Scientist: The target is a bacterial GFA family protein: MSETTPLKGSCHCGATTFEVTSPPKEVTRCNCTFCTKRGPLWAYYDPEQVKFTRREQVGTYDRNAPVAHHHCQTCGCGTWTDTPVWENNAPVPGKFKVGINSRLFDDFNLDAVRVVFLDGRNLW

The starting binder is a nanobody, numbered sequentially along its chain: QVQLVESGGGLVQAGGSLRLSCAASGSDLEYYTVGWYRQAPGKQRELVAAILFFGFINYADSVKGRFTLSRDNAKNTVYLQMNSLKPEDTAVYYCNVDDYRQYWGQGTQVTVSS

Modelled complex:
């Protein structure tokens, strides 16, 4: 039986802390104008795979609807997103993917992980 | 590395239907944006429809309501159901995984007669 190894992460000041069930096999670089300016590398999870252990001073930027982009109001780190799941050309109420900014993982070699590109500028 | 195979093209009368398939090997399509593109003689290649990994689908205005894109993760395949076909839909159709590495196969010919 294989075991998943939980991976922890935090914003720089520690006001947001979280744990995911396993390291990402790949991270996503999106080229939309928001992600280009913010610079995240997204690791996507189902909500049950993410445990937030601390969430203080959370800001939310929602002008990139339908994606909610969160950040730490204390240190400015971009932290996570809530992205609706779509079926039949419509968002499914209550179903989301959680995008973790993988730059915030502790003890994770981001330079070794495969990067998948998303053409959000033209396709979203 | 992902390898894609397009199929399902053919000759059909205007008003008819075809279903194109894009089957992948080497990687799970679930983690990619997969798009259908087409190129008619003398024209530039254009987007027809793309499905993002979380299920959002972008359709070109010219095909909205007539074409339906779907994904079957168990078969690692993306389908383009084309209904109410028009002669202007005649083109070679290509599927592509949009990871900035534009990798195009030979495509599948769709010909719609009036």
């Amino acid at each position: 039986m294989s075991e998943t190894t939980p991976l922890k992460g935090s914003c720089h000041c520690g006001a947001t802390t979280f744990e995911v069930t396993s390291p990402p096999k790949e991270v996503t670089r999106c080229n939309c104008t928001f992600c280009t300016k913010r610079g995240p590398l997204w690791a996507y999870y189902d909500p049950e795979q993410v445990k937030f252990t601390r969430r203080e001073q959370v800001g939310t930027y929602d002008r990139n609807a339908p994606v909610a982009h969160h950040h730490c109001q204390t240190c400015g780190c971009g932290t996570w997103t809530d992205t609706p799941v779509w079926e039949n050309n419509a968002p499914v109420p209550g179903k989301f993917k959680v995008g973790i900014n993988s730059r915030l993982f502790d003890d994770f070699n981001l330079d070794a992980v495969r990067v998948v590109f998303l053409d959000g500028r033209n396709l979203w | 590395q992902v390898q894609l195979v397009e199929s399902g093209g053919g000759l059909v009368q205007a008003g008819g239907s075809l279903r194109l398939s894009c089957a992948a090997s080497g990687s799970d399509l679930e983690y990619y944006t997969v798009g259908w593109y087409r190129q008619a003689p003398g024209k530039q290649r254009e987007l027809v429809a793309a499905i993002l990994f979380f299920g959002f689908i972008n359709y070109a205005d010219s095909v909205k309501g007539r074409f339906t894109l779907s994904r079957d993760n168990a078969k690692n395949t993306v389908y383009l159901q084309m209904n109410s076909l028009k002669p202007e839909d005649t083109a070679v159709y290509y599927c592509n995984v949009d990871d900035y590495r534009q990798y195009w196969g030979q495509g599948t010919q769709v010909t719609v007669s009036s």

Where do they meet?

Colleague: The binder's CDR2 loop covers a largely hydrophobic patch that includes the target's Tyr44, Trp86, Leu118, Leu123 and Trp124. CDR1 and CDR3 approach the target's Val116–Phe117 strand, flanked by the charged Arg114 and Asp119. All structures and binding effects here are computed, not measured. Each candidate is compared with the reference, the best design so far.

Scientist: Take phenylalanine 56 to isoleucine with arginine 101 to glutamate. Phe56 in CDR2 rests on the target's Trp86 and Trp124, while Arg101 in CDR3 has no steady partner. Stronger binder, weaker binder or no change?

Colleague: Weaker, by prediction, with no reliable placement on the target. Isoleucine may fit two tryptophans less well than a flat ring does, but the substitutions aren't separated.

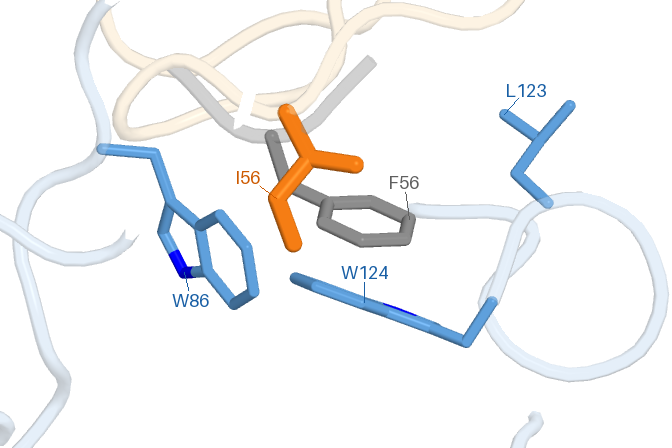
Phenylalanine 56 to isoleucine near the target's Trp86, Leu123 and Trp124, with the old side chain gray, the new one orange and target residues blue. Only one of the repeated predictions is pictured each time, with dashes for its possible hydrogen bonds; the text goes by what most predictions agree on, which may be fewer bonds.

Scientist: Do leucine 52 to arginine and phenylalanine 56 to glutamate reduce the hold? Leu52 in CDR2 touches the target's Leu118, Leu123 and Trp124, alongside Phe56.

Colleague: Yes, the predicted hold is greatly reduced, and the binder's position becomes uncertain. Burying two charges in a hydrophobic patch probably costs too much lost contact with water.

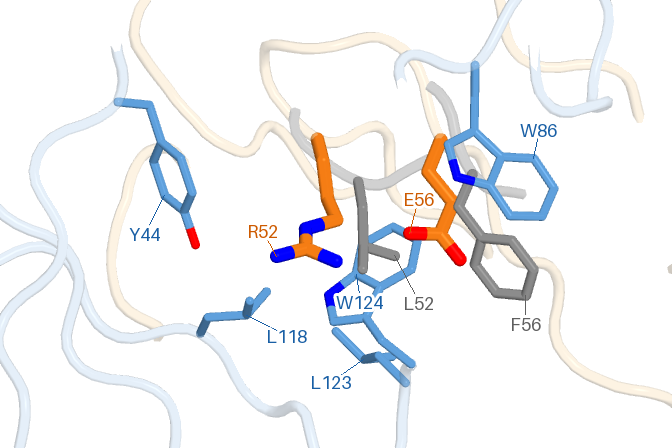
Leucine 52 to arginine and phenylalanine 56 to glutamate, with the target's Trp86, Leu118, Leu123 and Trp124.

Scientist: Asp98 in CDR3 sits near a like charge, the target's Asp119. I claim aspartate 98 to tyrosine, with arginine 101 to glutamate, improves binding. Agree?

Colleague: Disagree; it's predicted to be about equal, so the reference stays. The like-charge pairing is gone, but Tyr98 only grazes the target's Val116, Phe117 and Asp119, and Glu101 finds no steady partner.

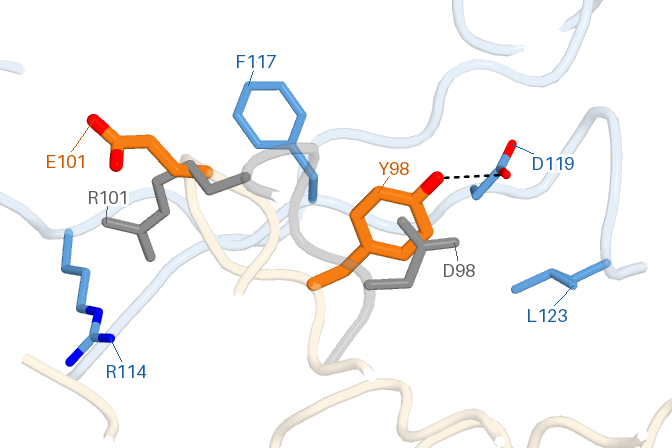
Aspartate 98 to tyrosine and arginine 101 to glutamate, with the target's Arg114, Phe117 and Asp119.

Scientist: Is glycine 55 to alanine, with phenylalanine 56 to isoleucine, worth pursuing? Gly55 brushes the target's Trp86, which Phe56 leans on.

Colleague: No, modelled binding is far worse, without a dependable arrangement. Besides the missing ring, alanine may restrict a loop shape that glycine allows.

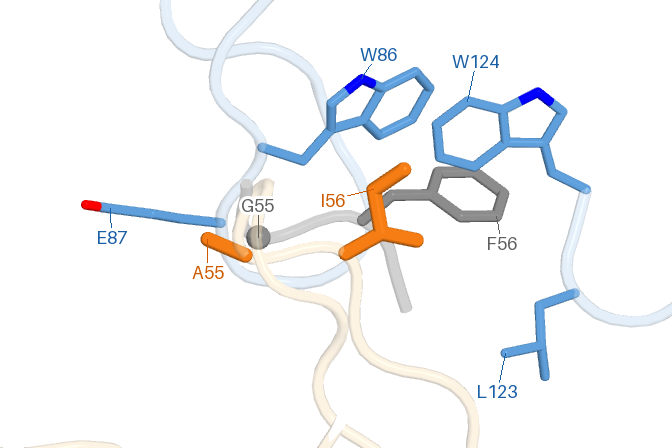
Glycine 55 to alanine and phenylalanine 56 to isoleucine, with the target's Trp86 and Trp124.

Scientist: Does the binder attach better after tyrosine 32 to aspartate and phenylalanine 56 to methionine? Tyr32 in CDR1 hydrogen-bonds to the target's Arg114 and lies against it and Val116.

Colleague: No, it's expected to attach less well. Aspartate could in principle pair with that arginine, but no trustworthy complex emerges. Losing either aromatic ring could be responsible.

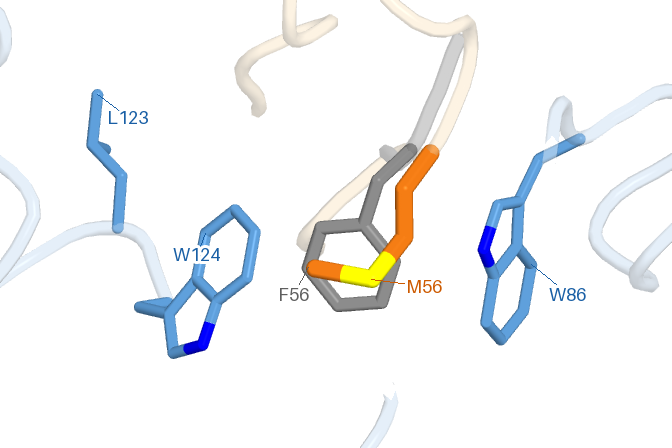
Phenylalanine 56 to methionine, with the target's Trp86, Leu123 and Trp124.

Scientist: Sort leucine 52 to lysine with arginine 101 to proline: stronger, weaker or unchanged? Leu52 sits in the hydrophobic patch, and Arg101 is unengaged.

Colleague: Much weaker in the prediction, with no clear docking position. A charge at 52 again seems ill suited to the patch, though proline could also distort CDR3.

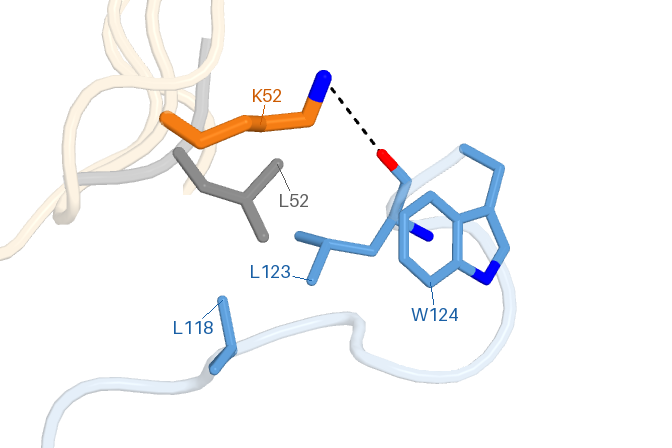
Leucine 52 to lysine, with the target's Leu118, Leu123 and Trp124.

Scientist: Do threonine 33 to phenylalanine and phenylalanine 56 to leucine loosen the hold? Thr33 in CDR1 just reaches the target's Leu118 and Leu123, and Phe56 meets the tryptophans.

Colleague: Yes, the computed hold is reduced, and the placement is unreliable. A ring may be too bulky at 33, and leucine may replace the ring at 56 poorly.

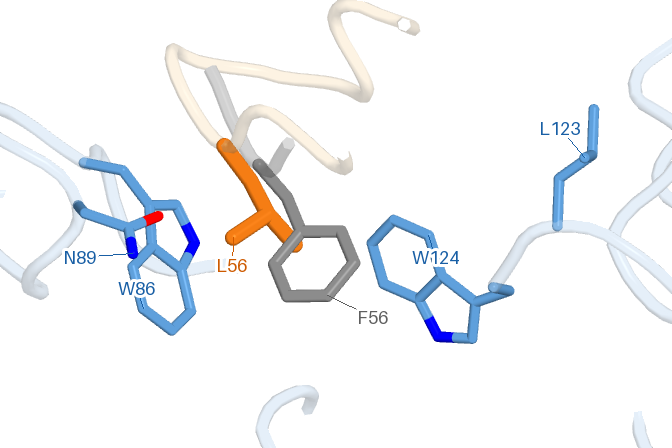
Phenylalanine 56 to leucine, with the target's Trp86, Leu123 and Trp124.

Scientist: Tyr31 in CDR1 lies against the target's Glu26, and Asp98 is still near its Asp119. My claim is that tyrosine 31 to histidine with aspartate 98 to tyrosine beats the reference.

Colleague: Agree, it's predicted to bind better, and it becomes the reference. His31 touches the target's Glu26 and Val116. Tyr98 hydrogen-bonds to the target's Asn31 and covers Phe117, Leu118 and Asp119, while the binder's Phe53 gains Thr83, Leu118 and Trp124. Trading repulsion for packing plausibly helps, but Tyr98 brought no gain alongside Glu101, so its partner substitution seems to matter.

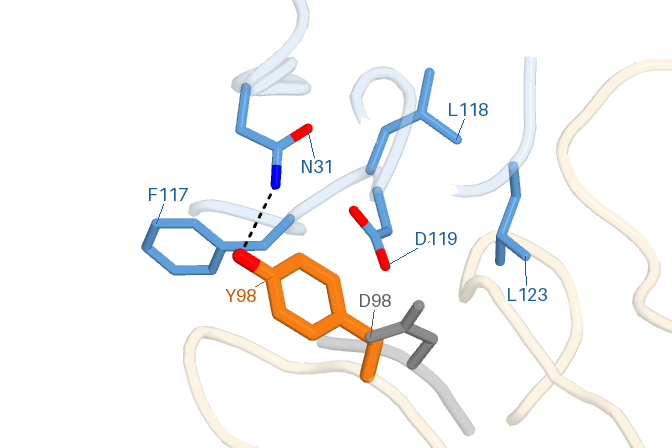
Aspartate 98 to tyrosine, with the target's Asn31, Phe117, Leu118 and Asp119.

Scientist: Is threonine 33 to leucine with leucine 52 to threonine worth pursuing? Thr33 now hydrogen-bonds to the backbone of the target's Asp119, and Leu52 keeps its hydrophobic neighbors.

Colleague: No, predicted binding is far worse, and the binder finds no convincing position. Leucine lacks a hydroxyl for that bond, and threonine probably underfills the space at 52.

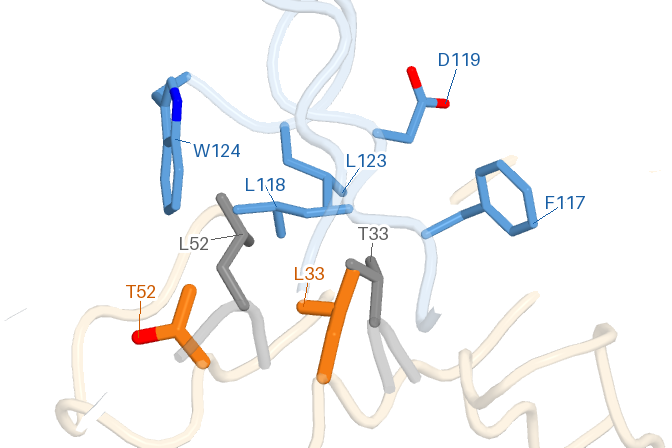
Threonine 33 to leucine and leucine 52 to threonine, with the target's Leu118, Asp119, Leu123 and Trp124.

Scientist: Does it attach better after histidine 31 to tyrosine and tyrosine 98 to lysine? His31 meets the target's Glu26 and Val116, and Tyr98 spans its Asn31 and Phe117 through Asp119.

Colleague: No, it's modelled to attach far less well. Tyr31 keeps only Glu26, and Lys98 skims Val116 and Phe117 without pairing with Asp119. The binder's Phe53 loses its recent contacts, although Phe54 and Asn58 gain some. An opposite charge apparently doesn't make up for the lost packing.

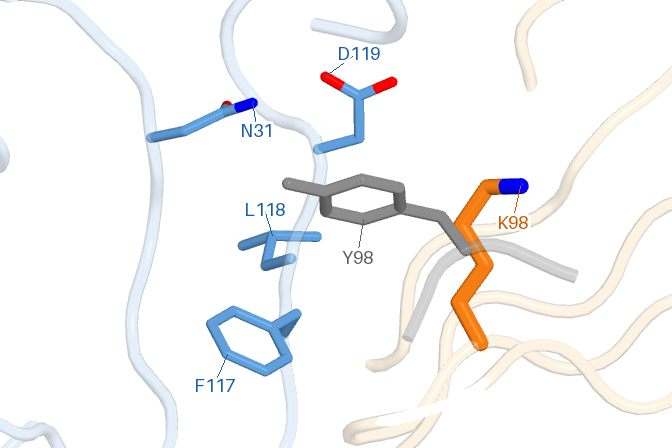
Tyrosine 98 to lysine, with the target's Asn31, Phe117, Leu118 and Asp119.

Scientist: Stronger, weaker or unchanged for glycine 55 to serine with tyrosine 100 to histidine? Gly55 grazes the target's Trp86, and Tyr100 in CDR3 rests on its Phe117.

Colleague: Weaker, as computed. Both new residues keep the same partners, so the contacts don't explain the decline.

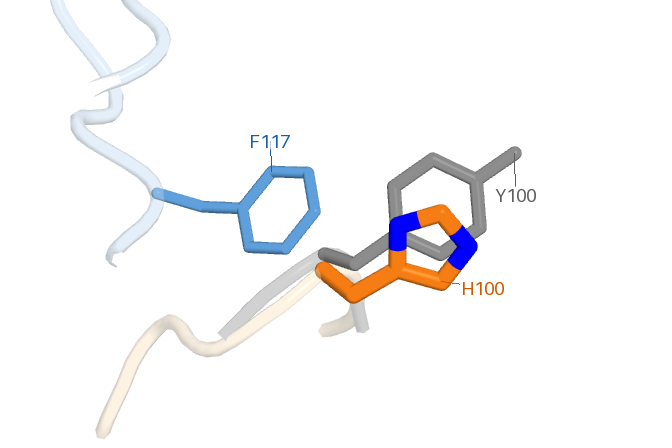
Tyrosine 100 to histidine, with the target's Phe117.

Scientist: Do tyrosine 32 to asparagine and phenylalanine 56 to tyrosine reduce the hold? Tyr32 hydrogen-bonds to the target's Arg114, and Phe56 touches both tryptophans.

Colleague: No, the predicted hold becomes firmer, making this the reference. Tyr56 keeps both tryptophans. Asn32 lies against the target's Val116 and hydrogen-bonds to the Phe117 backbone. The binder's Thr33 adds a backbone-to-backbone bond with Phe117, and its Gln102 bonds to Asp119, while its Ala50 and Tyr59 lose contacts. The smaller residue may let CDR1 settle along the strand, though neither substitution is tested alone.

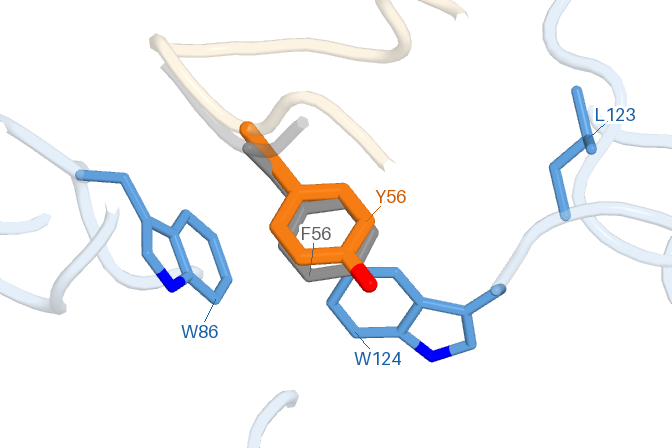
Phenylalanine 56 to tyrosine, with the target's Trp86, Leu123 and Trp124.

Scientist: His31 now also hydrogen-bonds to the target's Glu26, and Tyr98 keeps its partners. Suppose I claim histidine 31 to tyrosine with tyrosine 98 to lysine improves this reference.

Colleague: Disagree; it's expected to bind far worse. Lys98 reaches the target's Asp119, but Tyr31 hardly meets Glu26, and the binder's Asn32 and Thr33 lose their new bonds to Phe117. Added CDR2 contacts apparently can't compensate for CDR1 loosening from the strand.

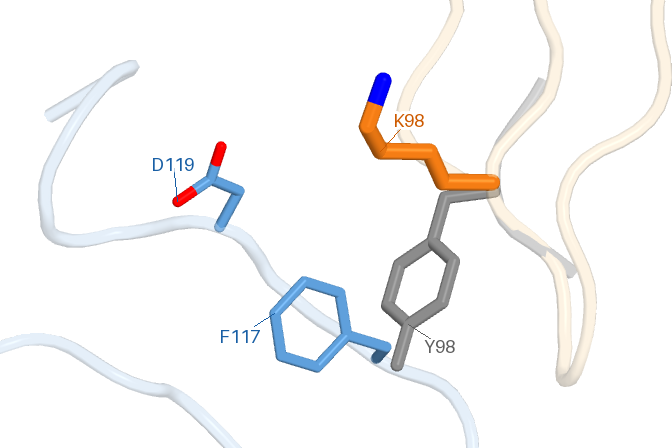
Tyrosine 98 to lysine, with the old binder laid onto the new pose beside the target's Phe117 and Asp119.

Scientist: Is leucine 52 to proline with tyrosine 100 to phenylalanine worth pursuing? Leu52 touches the target's Leu118, Leu123 and Trp124, and Tyr100 its Phe117.

Colleague: No, it binds far worse in the prediction. Phe100 keeps Phe117, but Pro52 no longer reaches Leu118. The binder's Phe54 loses the target's Val85, and Tyr98 its hydrogen bond. Proline may both underfill the patch and bend CDR2.

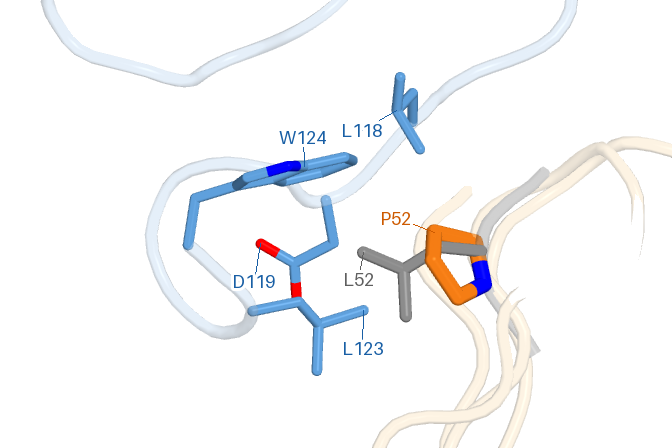
Leucine 52 to proline, with the target's Leu118, Leu123 and Trp124.

Scientist: Does attachment improve with aspartate 28 to asparagine and tyrosine 56 to phenylalanine? Asp28 in CDR1 forms a salt bridge with the target's Arg114, and Tyr56 lies on the tryptophans.

Colleague: No, predicted attachment is much poorer. Asn28 has no steady partner, whereas Phe56 retains both tryptophans. The lost charge pair is a plausible cause, but the missing hydroxyl may count too, and the binder's Phe54 again loses Val85.

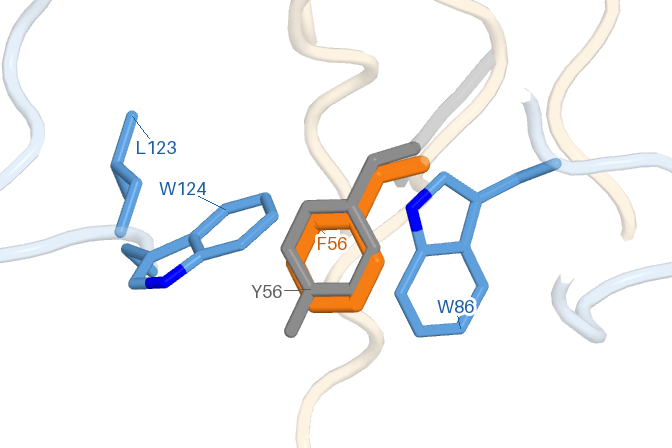
Tyrosine 56 to phenylalanine, with the target's Trp86, Leu123 and Trp124.

Scientist: How would you sort aspartate 28 to asparagine with tyrosine 100 to tryptophan? They replace the bridge to the target's Arg114 and the ring on its Phe117.

Colleague: As a much weaker binder, by prediction. Asn28 is again unengaged, and Trp100 leaves Phe117, merely brushing the target's Val115 and Val116. The binder's Asp99 takes up Arg114, but His31 and Asn32 lose their grip on the strand. The larger ring may force a shift.

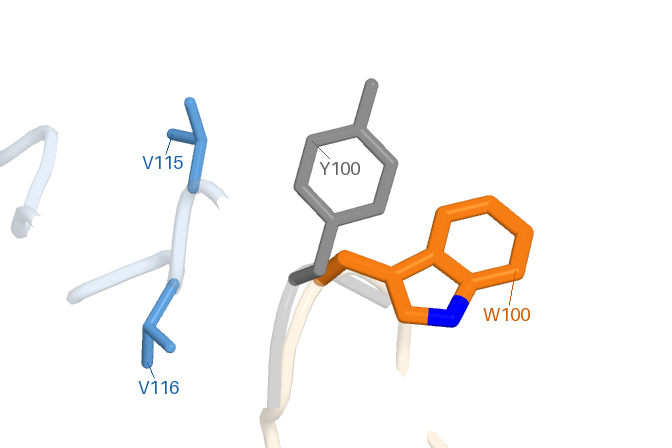
Tyrosine 100 to tryptophan, with the old binder laid onto the new pose beside the target's Val115 and Val116.

Scientist: Do tyrosine 56 to tryptophan and glutamine 102 to leucine weaken the hold? Tyr56 meets the target's tryptophans, and Gln102 in CDR3 hydrogen-bonds to its Asp119.

Colleague: Yes, the modelled hold drops sharply, leaving no credible placement. Tryptophan may be too large there, and leucine cannot make the hydrogen bond.

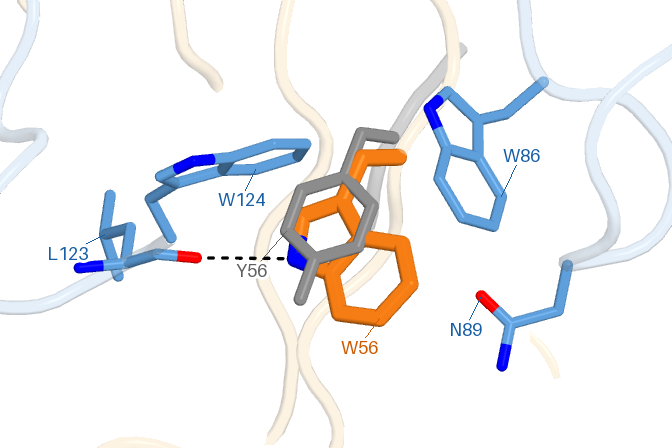
Tyrosine 56 to tryptophan, with the target's Trp86, Leu123 and Trp124.

Scientist: His31 touches the target's Glu26 and Val116, and Phe53 in CDR2 its Thr83, Leu118 and Trp124. I claim histidine 31 to glycine with phenylalanine 53 to isoleucine binds better. Agree?

Colleague: Agree, predicted binding improves, and this becomes the reference. Ile53 keeps Leu118 and Trp124 and trades Thr83 for Tyr44. Gly31 only skims the target, and Tyr98 loses its hydrogen bond, but the backbone of the binder's Asp28 gains one to Arg114. Less bulk may allow a closer fit, though the contacts don't fully explain the gain.

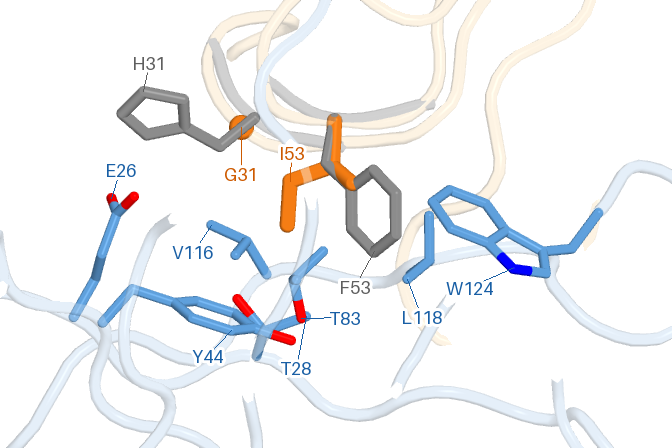
Histidine 31 to glycine and phenylalanine 53 to isoleucine, with the target's Glu26, Tyr44, Val116, Leu118 and Trp124.

Scientist: Which design is best overall?

Colleague: That one, carrying Gly31, Asn32, Ile53, Tyr56 and Tyr98. It has a confidently modelled interface and is predicted to bind far better than the start: QVQLVESGGGLVQAGGSLRLSCAASGSDLEGNTVGWYRQAPGKQRELVAAILIFGYINYADSVKGRFTLSRDNAKNTVYLQMNSLKPEDTAVYYCNVYDYRQYWGQGTQVTVSS

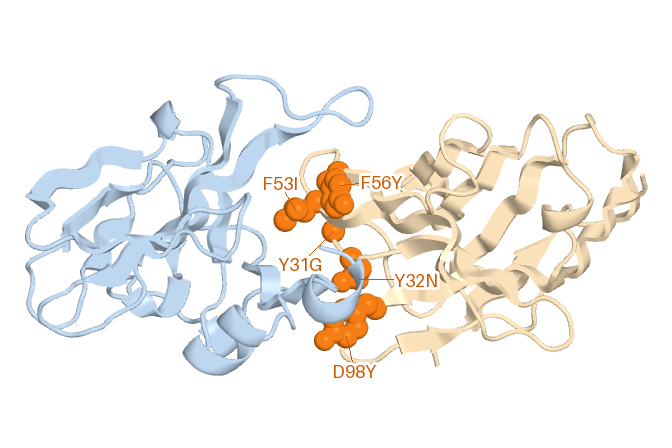
The final complex, with the target pale blue, the binder pale orange and side chains that differ from the start as orange spheres.

Scientist: What does this target want from a binder?

Colleague: The predictions favor hydrophobic CDR2 side chains: leucine at 52 and isoleucine at 53 on the target's Leu118 and Trp124, phenylalanine at 54 on Tyr44, Thr83 and Val85, and tyrosine at 56 on Trp86 and Trp124. The binder's Leu47 and Asn58 hold the target's Leu123.

Along the target's strand, they favor glycine at 31, with small polar Asn32 and Thr33 bonding to the Phe117 backbone. They also favor aspartate at 28 near the target's Arg114, tyrosines at 98 and 100 on Phe117, and glutamine at 102 for Asp119.

Substitutions came in pairs, so individual blame is uncertain. Still, the predictions argue against charge or proline at 52, nonaromatic residues or tryptophan at 56, bulk at 33, replacing Gly55 or Tyr100, neutralizing Asp28, and lysine at 98.